Nanobody substitutions against an Immunity protein 30 domain

The target is the Immunity protein 30 domain-containing protein from the Terrabacteria group.

Target sequence: MMELEEIIKTMENKIESDDFEVVMTDCMETVESDYNELSSVEPLLQMIERHPLTSFGSPGPIVHFVETFYKKGYEEKLISSLKRMPTVHTVWMLHRIINGTEHPEHYLSILKQISEDESYQKEIRDMALEFLSIHE

Starting nanobody, numbered sequentially along the chain: EVQLVESGGGLVQPGGSLTLSCAASGSFSSINLNAWYRQAPGKKRELVAEIDSDGYIRYMDSVKGRFTISRDNAKNSVYLQMNSLRAEDTAVYYCAAIGNRGGAFFRFHWGQGTLVTVSS

This is the structural model for those sequences.
């Protein structure tokens, strides 16, 4: 049985390859089978943080996995990830939470903070602005 | 450039049904997720239903069991079947698509909207 860190490294090494979607899907099937627990969420988010402009699908198997922990600890892990390093993918994941909650005010304030912080790359700030405009 | 065209809105009595359609045209490397949003007067735009390229479907709670999203990849179209309509379903309904364009960034594309009015 591969360790979770090895599975994540396998996906990460393939980000630039033509077969990344296939590798990511296969790796996430193994994560779902062998590491189906909340503690798997943070290492997956940390991999995403290392690749700020990379698409991991629309939304892709990583998002489908971590969202099974919605209202079970996922939201706190995502907020922590966004505070460390927002990415185009994790900003979208926050938008997905906003779409599903009756109380979006805190999450919207996080989008606003990201959109206004000029230390982040323009692509990340623009994603945050686009999602804010949906909820105006 | 991608264009989305909604159709099928109109006036319907409570308990009635409508089918909304959204056809996509133009240049997209791929359309990876389709959604319907709605906006009622005085309210924020909200997600109604989405379907992604992996076949996962998500509905807002108030429409579960009444609305069905589907996609016809051959026609590049997405549909929203709305049954058991209620007054609170009155809104402008927007088709949205998310696709990749040159590299890894996501971009939302929106239709102009179609009005659904549920009134006796």
């Amino acid at each position: 049985m591969m360790e979770l860190e090895e599975i994540i490294k396998t996906m990460e090494n393939k980000i630039e390859s033509d077969d990344f979607e296939v590798v990511m899907t296969d790796c996430m099937e193994t994560v779902e089978s062998d590491y189906n627990e909340l503690s798997s969420v943070e290492p997956l988010l940390q991999m995403i943080e290392r690749h700020p402009l990379t698409s991991f699908g629309s939304p892709g198997p990583i998002v489908h996995f971590v969202e099974t922990f919605y209202k079970k600890g996922y939201e706190e892990k995502l907020i922590s990830s966004l505070k460390r390093m927002p990415t185009v993918h994790t900003v979208w994941m926050l938008h997905r939470i906003i779409n599903g909650t009756e109380h979006p005010e805190h999450y919207l304030s996080i989008l606003k903070q990201i959109s206004e912080d000029e230390s982040y790359q323009k692509e990340i700030r623009d994603m945050a602005l686009e999602f804010l405009s949906i909820h105006e | 450039e991608v264009q989305l065209v909604e159709s099928g809105g109109g006036l319907v009595q409570p308990g009635g049904s409508l089918t909304l359609s959204c056809a996509a045209s133009g240049s997209f490397s791929s359309i990876n997720l389709n959604a319907w949003y709605r906006q009622a007067p005085g309210k924020k735009r909200e997600l109604v239903a989405e379907i992604d390229s992996d076949g996962y479907i998500r509905y807002m709670d108030s429409v579960k069991g009444r609305f069905t999203i589907s996609r016809d990849n051959a026609k590049n179209s997405v549909y929203l079947q709305m049954n058991s309509l209620r007054a609170e379903d009155t809104a402008v309904y927007y088709c949205a698509a998310i696709g990749n364009r040159g590299g890894a960034f996501f971009r939302f594309h929106w239709g102009q909207g179609t009005l659904v009015t549920v009134s006796s």

Nothing here is measured in a lab: every structure is predicted, and each effect is judged by how a model rates the interface.

What do D54N and Y56L do to the starting design?

The variant ranks far lower, so the start remains the running best. Asn54 grazes target Glu21 instead of Gly60, Pro61 and His64, while Leu56 rests against target His64 as the tyrosine does. Binder Lys44 loses target Glu136. These modest changes do not explain so large a drop.

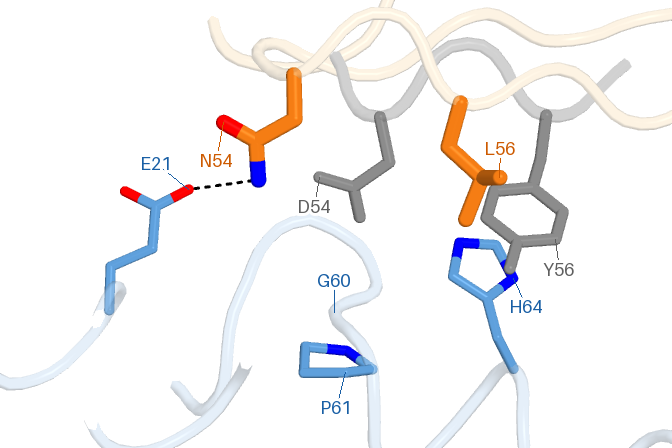
D54N and Y56L near target Glu21, Gly60, Pro61 and His64, with old side chains gray, new ones orange and target residues blue. Each close-up shows one of several predicted models, with close polar atoms joined by dashes; the text counts only contacts that most of the models share.

How do E50Y and F108A fare together?

They underperform badly in silico. The substitutions remove Glu50's salt bridge to target Arg96 and the Phe108 ring that lies against target Glu130, Phe131 and Ile134. The model cannot place this variant reliably, so its contacts are unknown and either loss could be responsible.

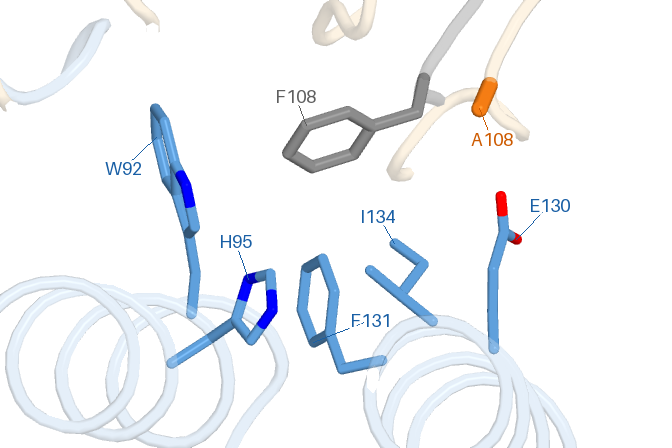
F108A beside target Glu130, Phe131 and Ile134.

What happens with D52F and R58L?

The pair is computed to be strongly unfavorable. Phe52 reaches target Trp92 and Arg96 but gives up the hydrogen bond to His64, and Leu58 cannot reproduce the arginine's bond to the Arg96 backbone. The nanobody moves, and its Tyr37 no longer bonds to target Asn99. This patch seems to need polar partners.

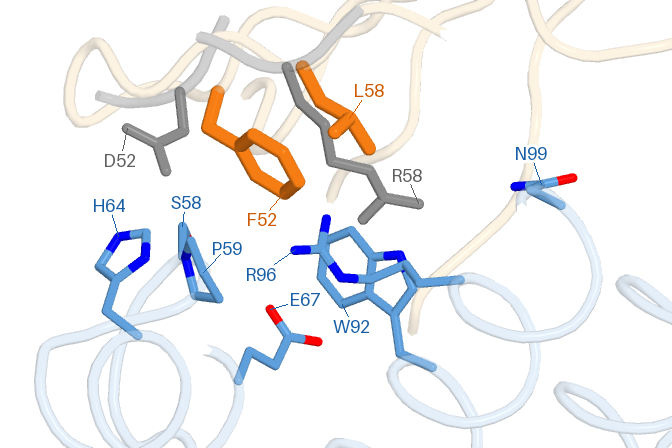
D52F and R58L among target Pro59, His64, Trp92 and Arg96.

Where does a variant with F106S and F108N rank?

It ranks lower than the running best. Phe106 nestles among target Ser55, His89, Trp92 and Met127, whereas serine only brushes Met127. Asn108 keeps the backbone hydrogen bond to target Glu130 but leaves Phe131 and Ile134, and the binder settles differently. Lost hydrophobic burial is a likely cause.

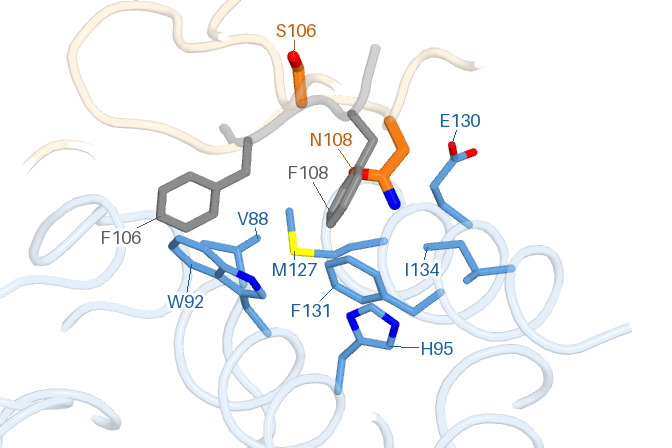
F106S and F108N with target Trp92, Met127, Glu130, Phe131 and Ile134.

What about N100H with F108I?

The ranking hardly moves, and neither is kept. His100 gains a hydrogen bond to target Ser55, and Ile108 preserves the phenylalanine's contacts with target Glu130, Phe131 and Ile134. Position 108 apparently tolerates a sizeable hydrophobic side chain without a ring, though the two effects could offset each other.

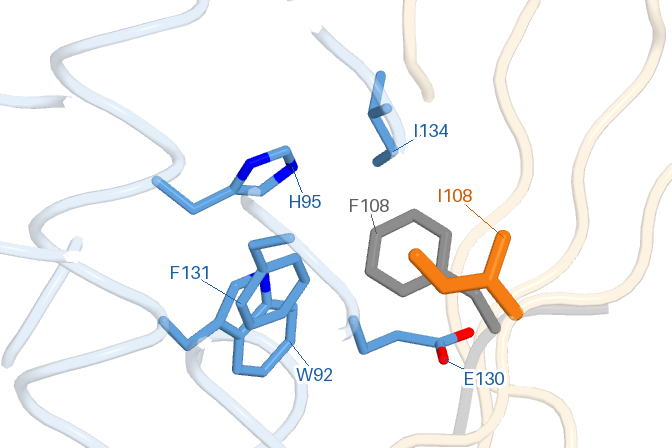
F108I next to target Glu130, Phe131 and Ile134.

How does the model respond to N32V and F106M?

It finds the variant about as likely to bind, so the running best stands. Val32 still touches target Ser58 but cannot hydrogen-bond to it. Met106 holds target Trp92 and Met127 while releasing Ser55 and His89, which suggests those last two contacts are dispensable.

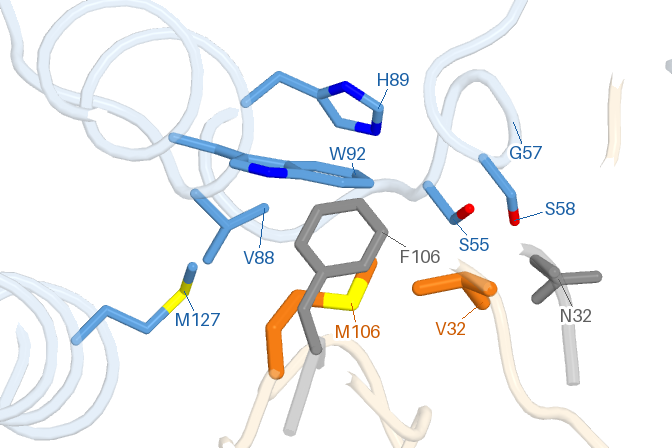
N32V and F106M near target Ser58, His89, Trp92 and Met127.

What comes of N32S and A104I?

They are computed to be roughly neutral and are set aside. The smaller Ser32 retains the hydrogen bond to target Ser58. Ile104 meets only target Leu53, where alanine meets both Leu53 and Thr54, so the added bulk finds no new partner.

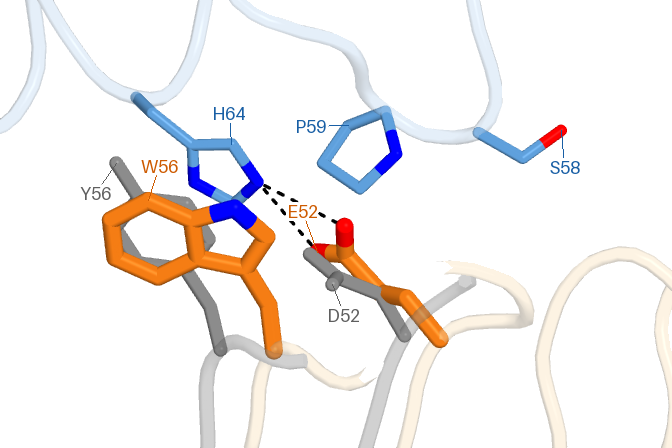
A104I beside target Leu53 and Thr54.

How does N32V do when paired with F106L?

This variant outperforms the start in silico and becomes the running best. Val32 again touches target Ser58 without a hydrogen bond, Leu106 keeps Trp92 and Met127 from the phenylalanine's target contacts, and binder Phe108 gains target His95. Only position 106 separates this from the methionine variant, so leucine accounts for that difference. Its branched, less flexible side chain may fit the hydrophobic surface better.

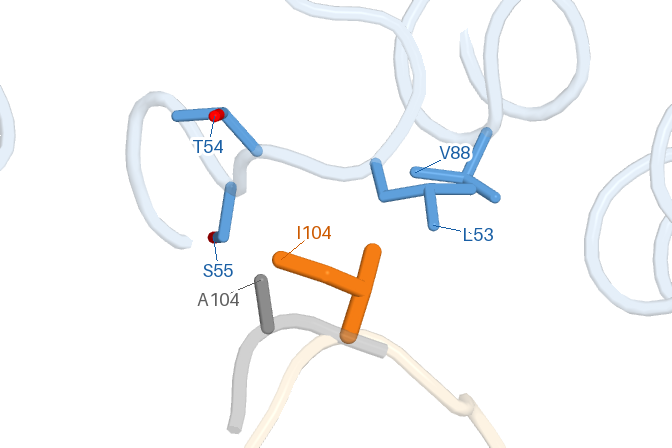
Hold that comparison against the shared Val32: its own contribution is not isolated.



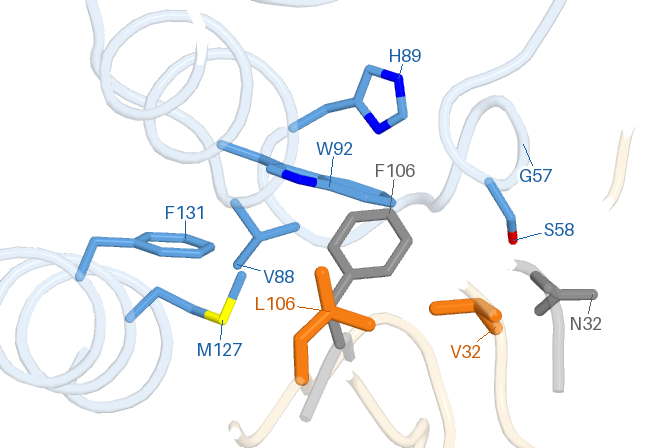
N32V and F106L among target Ser58, Trp92, Met127 and Phe131.

What is the effect of adding I98L and F108Y?

The design ranks higher, and both are carried forward. Leu98 sits against target Trp92, which Ile98 only grazes in the running best, and binder Val32 now reaches that ring too. Tyr108 keeps the phenylalanine's contacts and adds a hydrogen bond to target His95. Either gain may outweigh binder Asp52's lost bond to target His64.

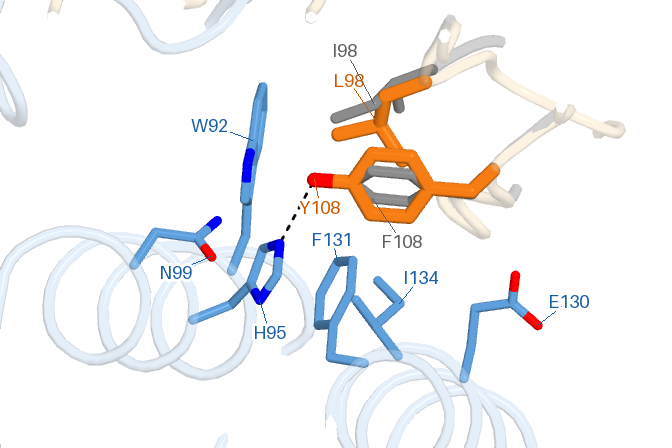
I98L and F108Y with target Trp92, His95, Phe131 and Ile134.

What follows from L98V and Y108P?

By the model, binding becomes far less likely. The shorter Val98 loses target Trp92. Pro108 leaves target His95, Phe131 and Ile134, and the backbone hydrogen bond to Glu130 disappears, consistent with proline having no amide hydrogen to donate. The nanobody also changes position.

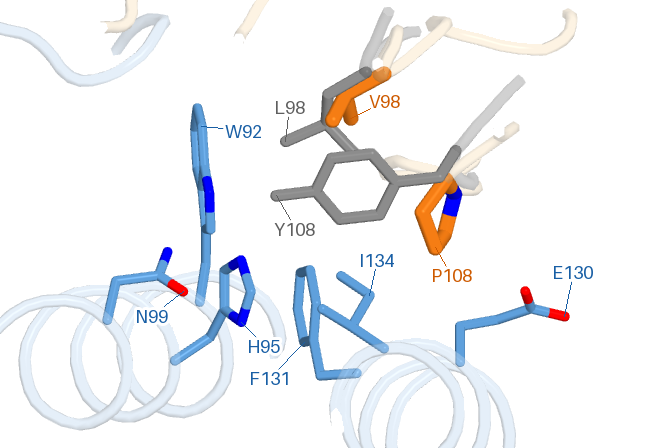
L98V and Y108P near target Trp92, His95, Glu130 and Phe131.

How do R58H and Y108N compare with the running best?

They rank far below it. His58 makes no lasting contact, whereas arginine bonds to the backbone of target Arg96. Asn108 retains the backbone bond to target Glu130 but loses His95, Phe131 and Ile134. As in the earlier Asn108 variant, that bond appears insufficient alone, although each case includes a second substitution.

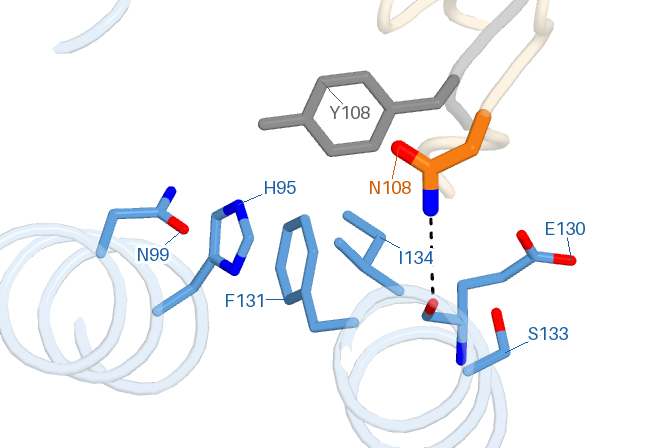
Y108N beside target His95, Glu130, Phe131 and Ile134.

What does E50Y do alongside R107Y?

The combination is computed to be unfavorable. Tyr50 offers target Arg96 a hydrogen bond in place of a salt bridge, and binder Arg58 loses its bond to that residue's backbone. Position 107 only skims target Glu130 before and after, so the missing charge pair is the likelier cause.

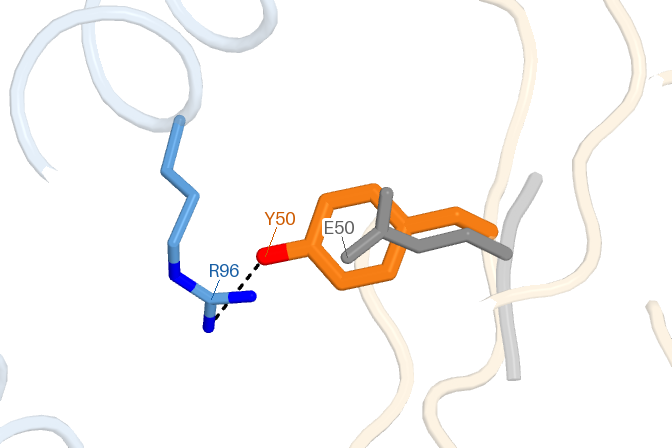
E50Y next to target Arg96.

And R58K with L98V?

This variant underperforms in silico. Lys58 preserves both the positive charge and the bond to the target Arg96 backbone. Val98 again loses target Trp92, as does binder Val32, and binder Ser53 and Asp54 lose bonds to the target backbone. Uncovering Trp92 plausibly contributes, but the lysine may share the blame.

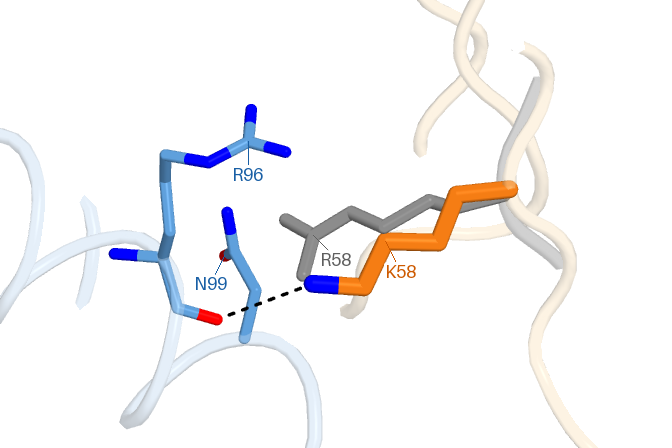
R58K near target Arg96 and Asn99.

What results from D52E and G99V?

The variant is more likely to bind, by the model, and becomes the running best. One carbon longer than aspartate, Glu52 stays against target Pro59 while adding a hydrogen bond to His64 and a salt bridge to Arg96, though binder Ser53 and Asp54 give up hydrogen bonds. Val99, like the glycine, has no consistent target partner. The salt bridge, absent from the earlier Glu52 variant, may explain the gain, but an indirect effect of Val99 is possible.

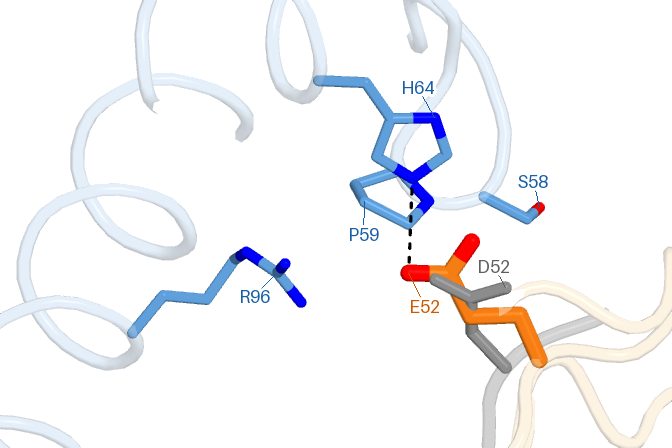
D52E among target Pro59, His64 and Arg96.

Which design is best overall?

It carries N32V, D52E, I98L, G99V, F106L and F108Y, ranks far above the start, and has a confidently predicted interface.

Its sequence: EVQLVESGGGLVQPGGSLTLSCAASGSFSSIVLNAWYRQAPGKKRELVAEIESDGYIRYMDSVKGRFTISRDNAKNSVYLQMNSLRAEDTAVYYCAALVNRGGAFLRYHWGQGTLVTVSS

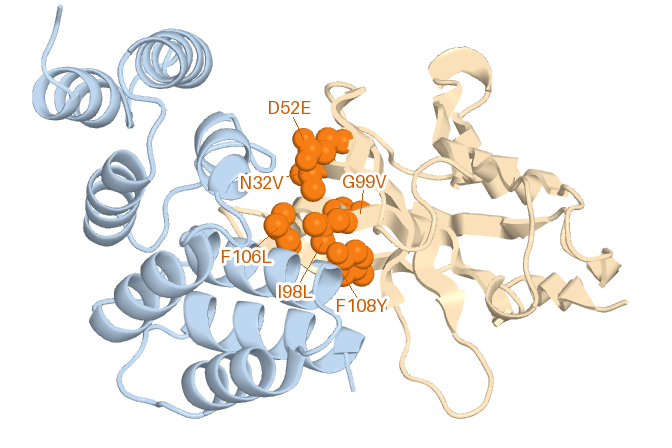
The final complex, with the target pale blue, the binder pale orange and side chains that differ from the start as orange spheres.

What does this target want from a binder?

The predictions favor hydrophobic cover for target Trp92, Met127 and Phe131, supplied by binder Val32, Leu98 and Leu106. At binder position 108 they favor a large side chain over target Phe131 and Ile134 with an intact backbone bond to Glu130, and tyrosine also bonds to His95. Around target Arg96 they favor acidic residues at binder positions 50 and 52 and a long hydrogen-bond donor at 58. Binder Tyr37 and Leu47 meet target Asn99, and binder Tyr56 and Trp110 cover target His64 and Ile134.

The predictions disfavor serine at binder position 106, valine at 98, and alanine, asparagine or proline at 108, as well as uncharged replacements at 50, 52 or 58 and the D54N and Y56L pair. Because the substitutions come in pairs, most of these single-position preferences remain inferences.